Designing an antibody against L-dopachrome isomerase

This site on L-dopachrome isomerase from Clostridia mixes acidic and basic side chains with aromatic rings and exposed loop backbone. A binder has to cover the oily patches while finding partners for the polar groups beside them.

Target: MPYCEILTTTKVEKAEEMKLNHEIARIIEQIPGKSERWVMTHIQDETRMAFAGTNAAPAAMITVKTFGELAPEQYDMLTKSFCQSAAQLLKVPSDRLYVTYEPITHWGWDGANF

Starting antibody Fv: VH: EVQLVQSGAEVKKPGASVKVSCKASGYTYIDDFDYWVRQAPGQGLEWIGEIFILRGKTNFNEKFKSRATLTVDTSTSTAYLELSSLRSEDTAVYYCARGSSMAYWGQGTLVTVSS VL: DIQMTQSPSSLSASVGDRVTITCKASQNIDYRLAWFQQKPGKAPKGLIRSADYLESGVPSRFSGSGSGTDFTLTISSLQPEDFATYYCQQSEDFPFTFGQGTKVEIK

A model of the two together, with the target as the first chain:
Amino acid sequence: MPYCEILTTTKVEKAEEMKLNHEIARIIEQIPGKSERWVMTHIQDETRMAFAGTNAAPAAMITVKTFGELAPEQYDMLTKSFCQSAAQLLKVPSDRLYVTYEPITHWGWDGANF
Amino acid sequence: EVQLVQSGAEVKKPGASVKVSCKASGYTYIDDFDYWVRQAPGQGLEWIGEIFILRGKTNFNEKFKSRATLTVDTSTSTAYLELSSLRSEDTAVYYCARGSSMAYWGQGTLVTVSS
Amino acid sequence: DIQMTQSPSSLSASVGDRVTITCKASQNIDYRLAWFQQKPGKAPKGLIRSADYLESGVPSRFSGSGSGTDFTLTISSLQPEDFATYYCQQSEDFPFTFGQGTKVEIK
Repeated sequence: MPYCEILTTTKVEKAEEMKLNHEIARIIEQIPGKSERWVMTHIQDETRMAFAGTNAAPAAMITVKTFGELAPEQYDMLTKSFCQSAAQLLKVPSDRLYVTYEPITHWGWDGANF
Repeated sequence: EVQLVQSGAEVKKPGASVKVSCKASGYTYIDDFDYWVRQAPGQGLEWIGEIFILRGKTNFNEKFKSRATLTVDTSTSTAYLELSSLRSEDTAVYYCARGSSMAYWGQGTLVTVSS
Repeated sequence: DIQMTQSPSSLSASVGDRVTITCKASQNIDYRLAWFQQKPGKAPKGLIRSADYLESGVPSRFSGSGSGTDFTLTISSLQPEDFATYYCQQSEDFPFTFGQGTKVEIK
């Protein structure tokens, strides 16, 4: 049940959006028990961000919500993968983006909670 | 690791029903599905349907929807396929599968329908 | 229903050969394609999911590629244990259909 939100200052063309959705699914499926069938992605491009006192360079914020907690090594693996994908597909250097993780204890779907 | 063990071979007459069981052991995930696939002799694979293990919600291949029933007994980690109004063309090996992209498969259950 | 067409239906190859199997979908399935291996009398075994992601324990000589409607399974150097029937399957839309299979036989 992951929700992955990407806010980026750069423009994401439709072809890059499709590749990014595929990459997000691949990254998430590295975690045992996480399936693309439950992944929701949200990409918002050309946003206004400042980081490290400047808005003259690319920046991004990646937020990952999951049902329940992951192991620390899984967070490390996800961060490495997201940073690589952001450099390639978003054109945002890894030192100008944040990745944050929010474990959620109550997750609803189809009229009920998990 | 997930292991799926299916019930034994069945011989049925046309018009009867069959119920195949699939017992899972090993890792289980809250968002997992049990899938059912069949293979007629010398033929390819045909997807029958799926059941969401946690809640019993199903999706079927329309071809089977009127005759197939999928259930789960979570206390025994066992999924079931029941196929009614059997015909000779239902003769096949019936497989259960689980995991992302159907990664884990049972050994198969031969169902033979003959008069 | 999304139809999946594999090519070739069968092939003969020698140990060490590079083998290529293709799978074509009747409509766009993005990357939602899996490959399975089945040996006679055995259940299918997952090889690749999401077009190009090897399942755990699958040898690196197997690779997948493609997106949209055209997909390829490649075995870079065929081994004796690779003689089997290979199936593709789409998971874009119900029913999750399979290709008709490709039988890889020893030459």

Numbering runs sequentially along each chain, and residues without a heavy-chain or light-chain label are the target's. All structures and binding outcomes here are computed, and none has been measured. Each variant builds on the running best, initially the starting design.

1. Q: Is light-chain Y31G a predicted upgrade over the running best? A: No, it's a large downgrade. The tyrosine lies against the target's His22, Ala25 and Glu36 and hydrogen-bonds to Glu36. Glycine offers neither ring nor hydroxyl, which probably explains the loss, though the variant yields no reliable model to inspect.

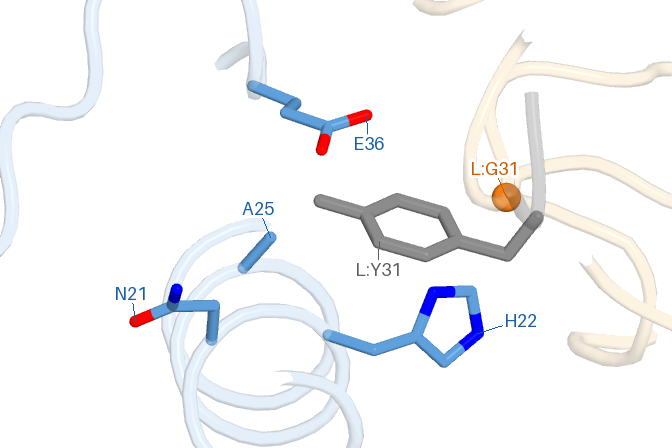
Light-chain Y31G, with the old side chain gray, the new residue orange, and target Asn21, His22, Ala25 and Glu36 blue. Throughout, dashed lines are the polar contacts of just the one model drawn; the text goes by what most predictions agree on, which may be fewer bonds.

2. Q: Does heavy-chain R55P with light-chain D30Y retain, exceed or fall short of the running best's predicted binding? A: It falls far short. The arginine hydrogen-bonds to the backbone of Trp109, Ala112 and Asn113, which proline cannot do, while the aspartate only grazes Met18. With two swaps and no trustworthy pose, the blame cannot be assigned.

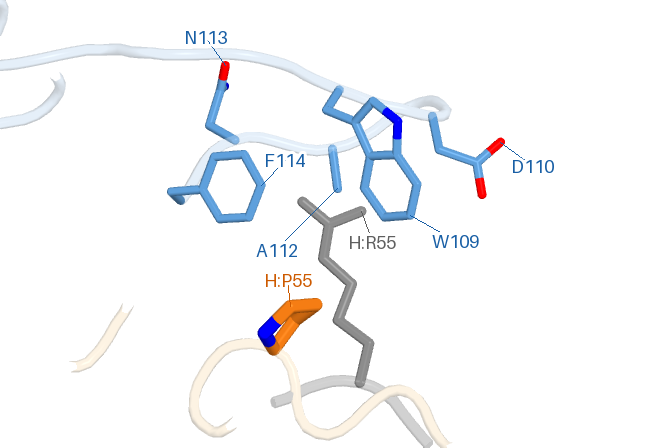
Heavy-chain R55P beside target Trp109, Ala112 and Asn113.

3. Q: Does heavy-chain D31Q weaken or strengthen the modelled grip? A: Neither, it is essentially unchanged. Glutamine keeps the Met1 contact and the bond to Trp38, though packing against Trp38 lapses and heavy-chain Ile30 leaves Phe67. That bond comes from the binder's backbone, which may explain the tolerance.

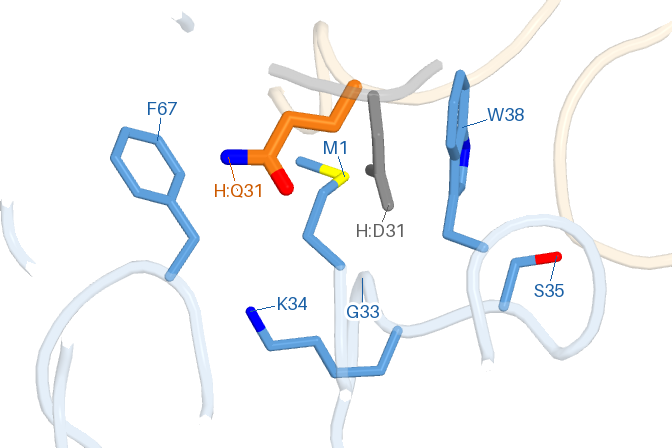
Heavy-chain D31Q near target Met1, Trp38 and Phe67.

4. Q: Is heavy-chain D31Y with heavy-chain S100N an upgrade in predicted binding? A: Yes, a large one, and both swaps carry forward. Tyrosine keeps the backbone bond to Trp38 and rests against Met1, Phe67 and Phe114, an oily patch suited to a ring, while heavy-chain Ile30 loses Phe67. Asparagine trades serine's bond to Glu29 for bonds to Ser35 and the Lys34 backbone. Light-chain Tyr31 also gains a bond to the Asn21 backbone. This variant alone cannot divide the credit.

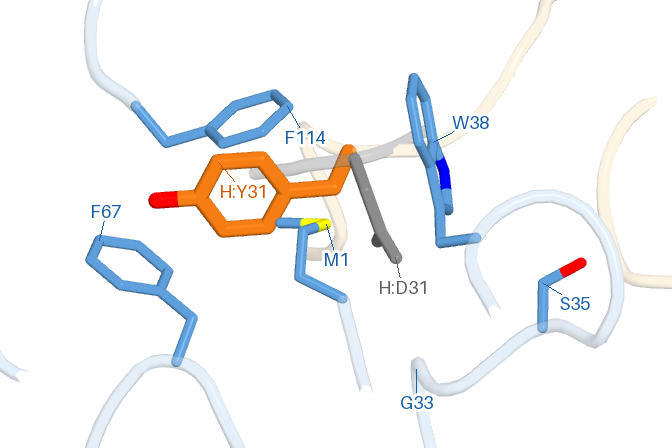
Heavy-chain D31Y among target Met1, Trp38, Phe67 and Phe114.

5. Q: Does heavy-chain N100S retain, exceed or fall short of the running best's computed binding? A: It falls short. The restored serine bonds to Glu29 again but gives up Lys34 and Ser35. Since heavy-chain Tyr31 remains, this isolates a contribution from asparagine, probably through its reach to that loop.

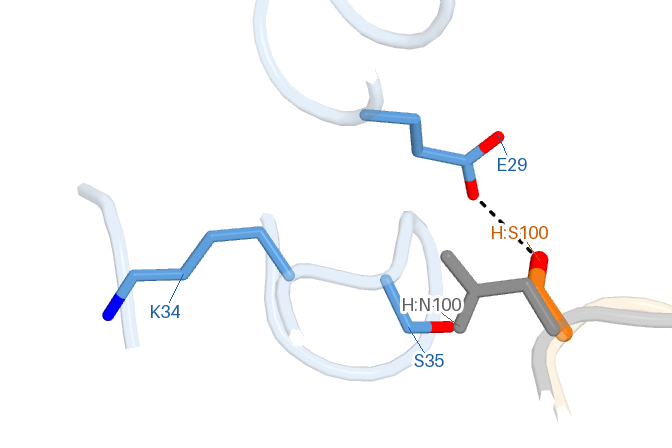
Heavy-chain N100S near target Glu29, Lys34 and Ser35.

6. Q: Does heavy-chain F52W loosen or tighten the predicted hold? A: It loosens it. Both rings touch Trp38, Trp109 and Phe114, but with tryptophan present, heavy-chain Arg55 loses its bonds to the Trp109 and Ala112 backbone. The larger ring seems to disturb its neighbour without finding new partners.

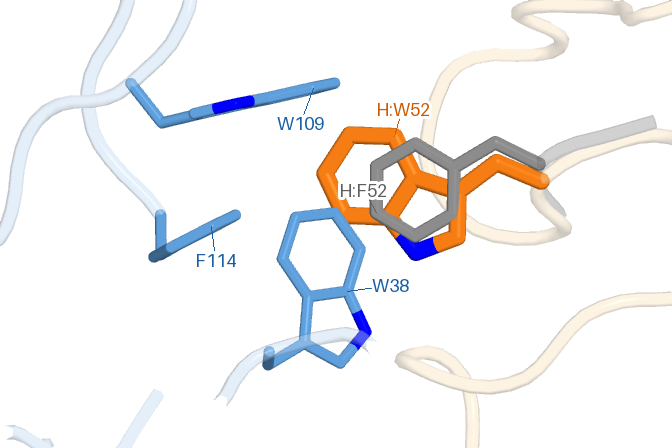
Heavy-chain F52W against target Trp38, Trp109 and Phe114.

7. Q: Is heavy-chain N100D an expected upgrade for binding? A: No, it's a downgrade. Aspartate keeps the Ser35 bond but cannot donate one to the Lys34 backbone, and it brings negative charge close to Glu29. Other contacts shift both ways, but the missing donor and the repulsion are the likely costs.

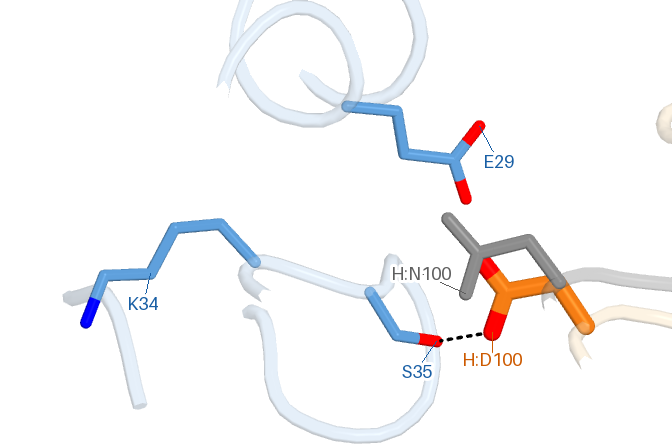
Heavy-chain N100D beside target Glu29, Lys34 and Ser35.

8. Q: Does light-chain Y53R match, exceed or trail the running best in predicted binding? A: It exceeds it and becomes the running best. Arginine lies along Arg26, as tyrosine does, and adds a salt bridge to Glu29. The new charge pair apparently outweighs the loss of light-chain Asp52's bridge to Arg26.

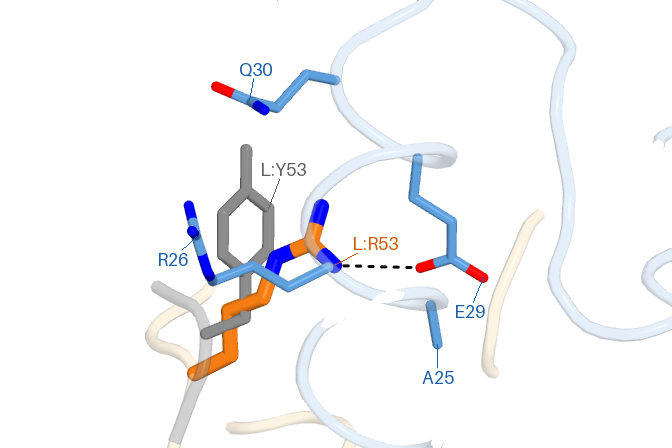
Light-chain Y53R beside target Arg26 and Glu29.

9. Q: Does heavy-chain R55I weaken or strengthen the computed grip? A: It weakens it. Isoleucine still touches Trp109 but loses Ala112 and both of arginine's hydrogen bonds to the target backbone. This loop appears to need a long side chain that can donate to its carbonyls.

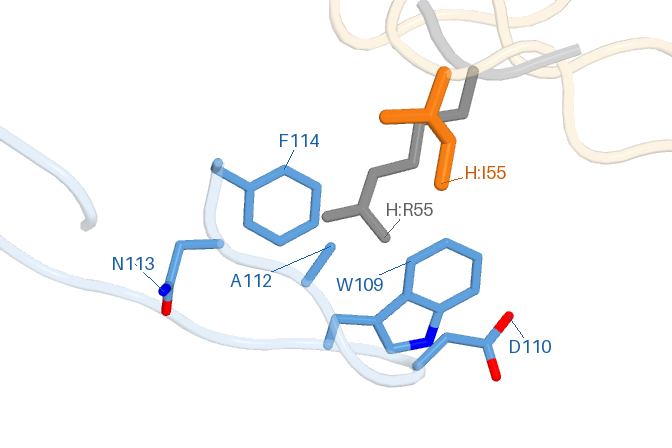
Heavy-chain R55I near target Trp109 and Ala112.

10. Q: Is heavy-chain R55I with light-chain R53T a predicted upgrade? A: No, it's a downgrade. Isoleucine again forfeits the backbone bonds. Threonine only brushes Arg26 and has no bridge to Glu29, although light-chain Asp52 regains its bridge to Arg26. Since R55I is unfavorable alone, threonine's share is uncertain.

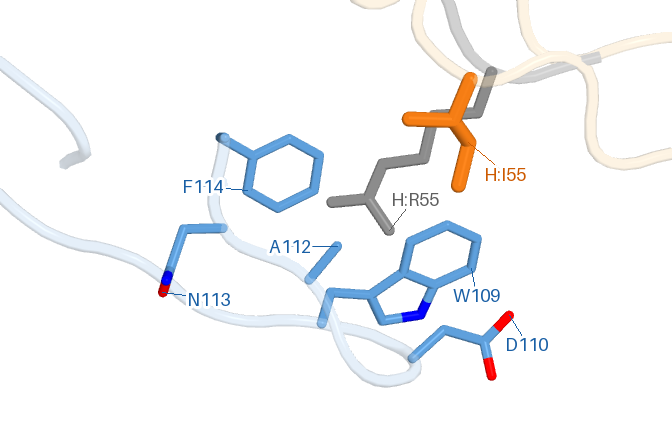
Heavy-chain R55I with target Trp109, Asp110 and Ala112.

11. Q: Does light-chain S50D retain, exceed or fall short of the running best's modelled binding? A: It falls far short. The position's backbone bond to His22 survives, but the new carboxylate sits near both Glu29 and Glu36. Repulsion from these two acids is the probable cause.

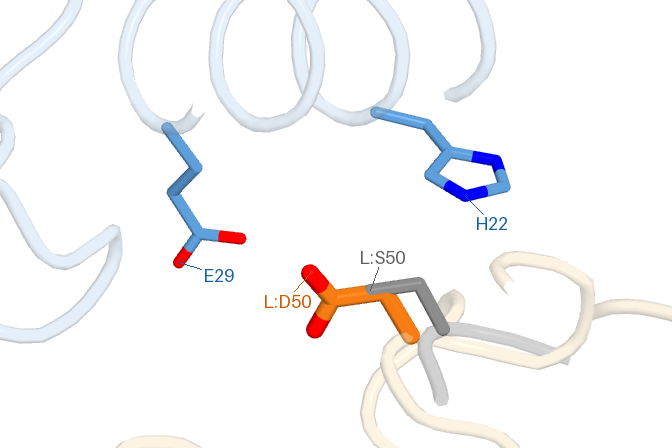
Light-chain S50D near target His22 and Glu29.

12. Q: What does heavy-chain L54Y do to the predicted grip? A: It leaves it essentially unchanged. Leucine skims Phe114, whereas tyrosine settles against it. The contacts do not explain why the closer fit earns nothing, and leucine stays.

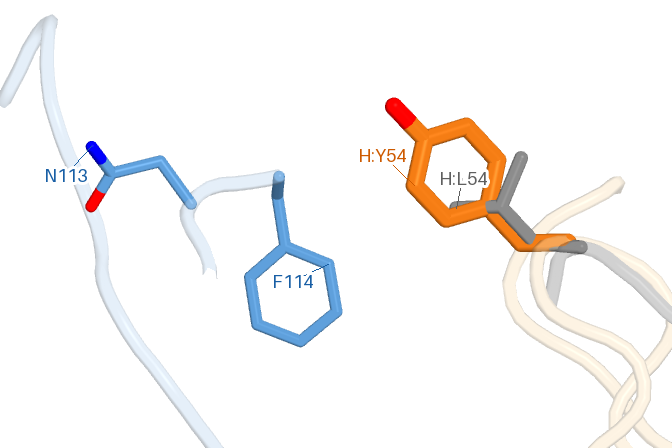
Heavy-chain L54Y beside target Asn113 and Phe114.

13. Q: Is heavy-chain R55F with light-chain D52S an upgrade in computed binding? A: No, it's a downgrade. Phenylalanine spreads across Trp109, Ala112, Asn113 and Phe114 but makes none of arginine's backbone bonds. Serine also drops the aspartate's hydrogen bond to His22. Either loss could be responsible, and the broader packing does not rescue the pair.

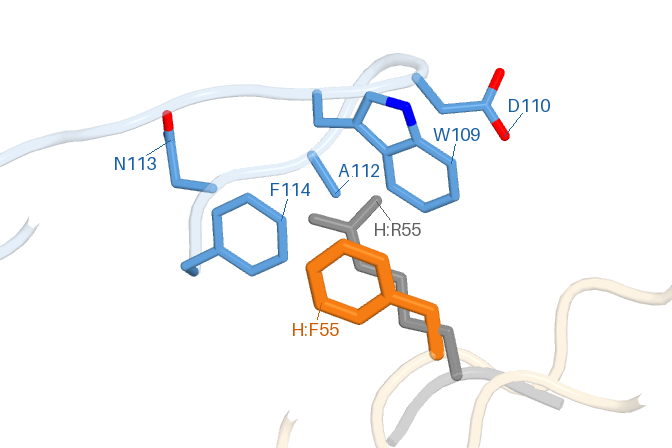
Heavy-chain R55F against target Trp109, Ala112, Asn113 and Phe114.

14. Q: Does heavy-chain N100R retain, exceed or fall short of the running best's predicted binding? A: It retains it, and asparagine stays. Arginine loses the Ser35 hydrogen bond but bonds to the backbone of both Glu29 and Lys34. It shares the Lys34 bond with asparagine, while serine and aspartate lack it, suggesting that this is the useful feature.

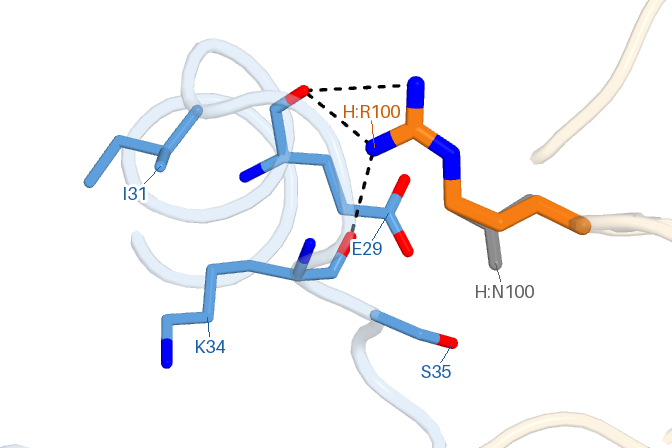
Heavy-chain N100R among target Glu29, Lys34 and Ser35.

15. Q: Does heavy-chain Y35Q weaken or strengthen the expected grip? A: Neither, it is about the same, and tyrosine stays. Tyrosine's hydrogen bond to Arg37 gives way to a faint touch. The bond may be dispensable because heavy-chain Glu50 and Phe33 also engage Arg37.

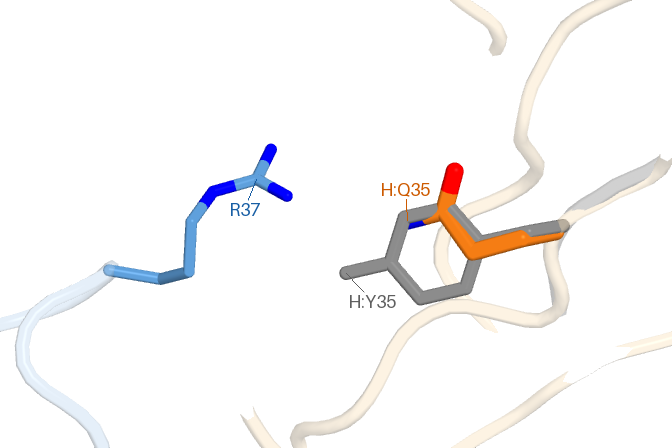
Heavy-chain Y35Q beside target Arg37.

The overall best is variant 8, which carries heavy-chain D31Y and S100N and light-chain Y53R. Its interface is modelled with confidence, and its predicted binding is far better than the starting design's.

Final design: VH: EVQLVQSGAEVKKPGASVKVSCKASGYTYIYDFDYWVRQAPGQGLEWIGEIFILRGKTNFNEKFKSRATLTVDTSTSTAYLELSSLRSEDTAVYYCARGNSMAYWGQGTLVTVSS VL: DIQMTQSPSSLSASVGDRVTITCKASQNIDYRLAWFQQKPGKAPKGLIRSADRLESGVPSRFSGSGSGTDFTLTISSLQPEDFATYYCQQSEDFPFTFGQGTKVEIK

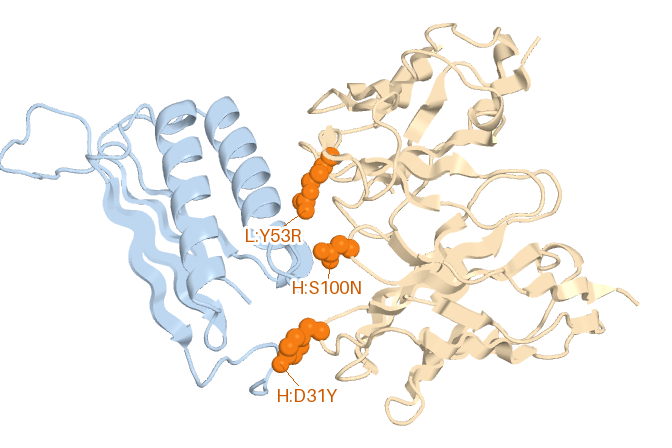
The final complex, with the target pale blue, the binder pale orange, and side chains that differ from the start as orange spheres.

On the heavy chain, the predictions favor hydrogen-bond donors facing the target's backbone: arginine at 55 for Trp109 and Ala112, and asparagine or arginine at 100 for Lys34. They prefer phenylalanine to tryptophan at 52, against Trp38, Trp109 and Phe114. Tyrosine at 31 covers Met1, Phe67 and Phe114, though its separate benefit is unestablished, and positions 35 and 54 tolerate the swaps tried.

On the light chain, the predictions favor tyrosine at 31, against His22 and Glu36, and arginine at 53, paired with Glu29. Salt bridges from light-chain Arg32 and Arg49 and heavy-chain Glu50 and Lys57 to Glu36, Glu29, Arg37 and Asp110, respectively, round out the modelled interface but go untested. The changes to avoid are acids at light-chain 50 or heavy-chain 100, near the target's glutamates, stripping the ring from light-chain 31, and trading heavy-chain Arg55's backbone bonds for hydrophobic contact.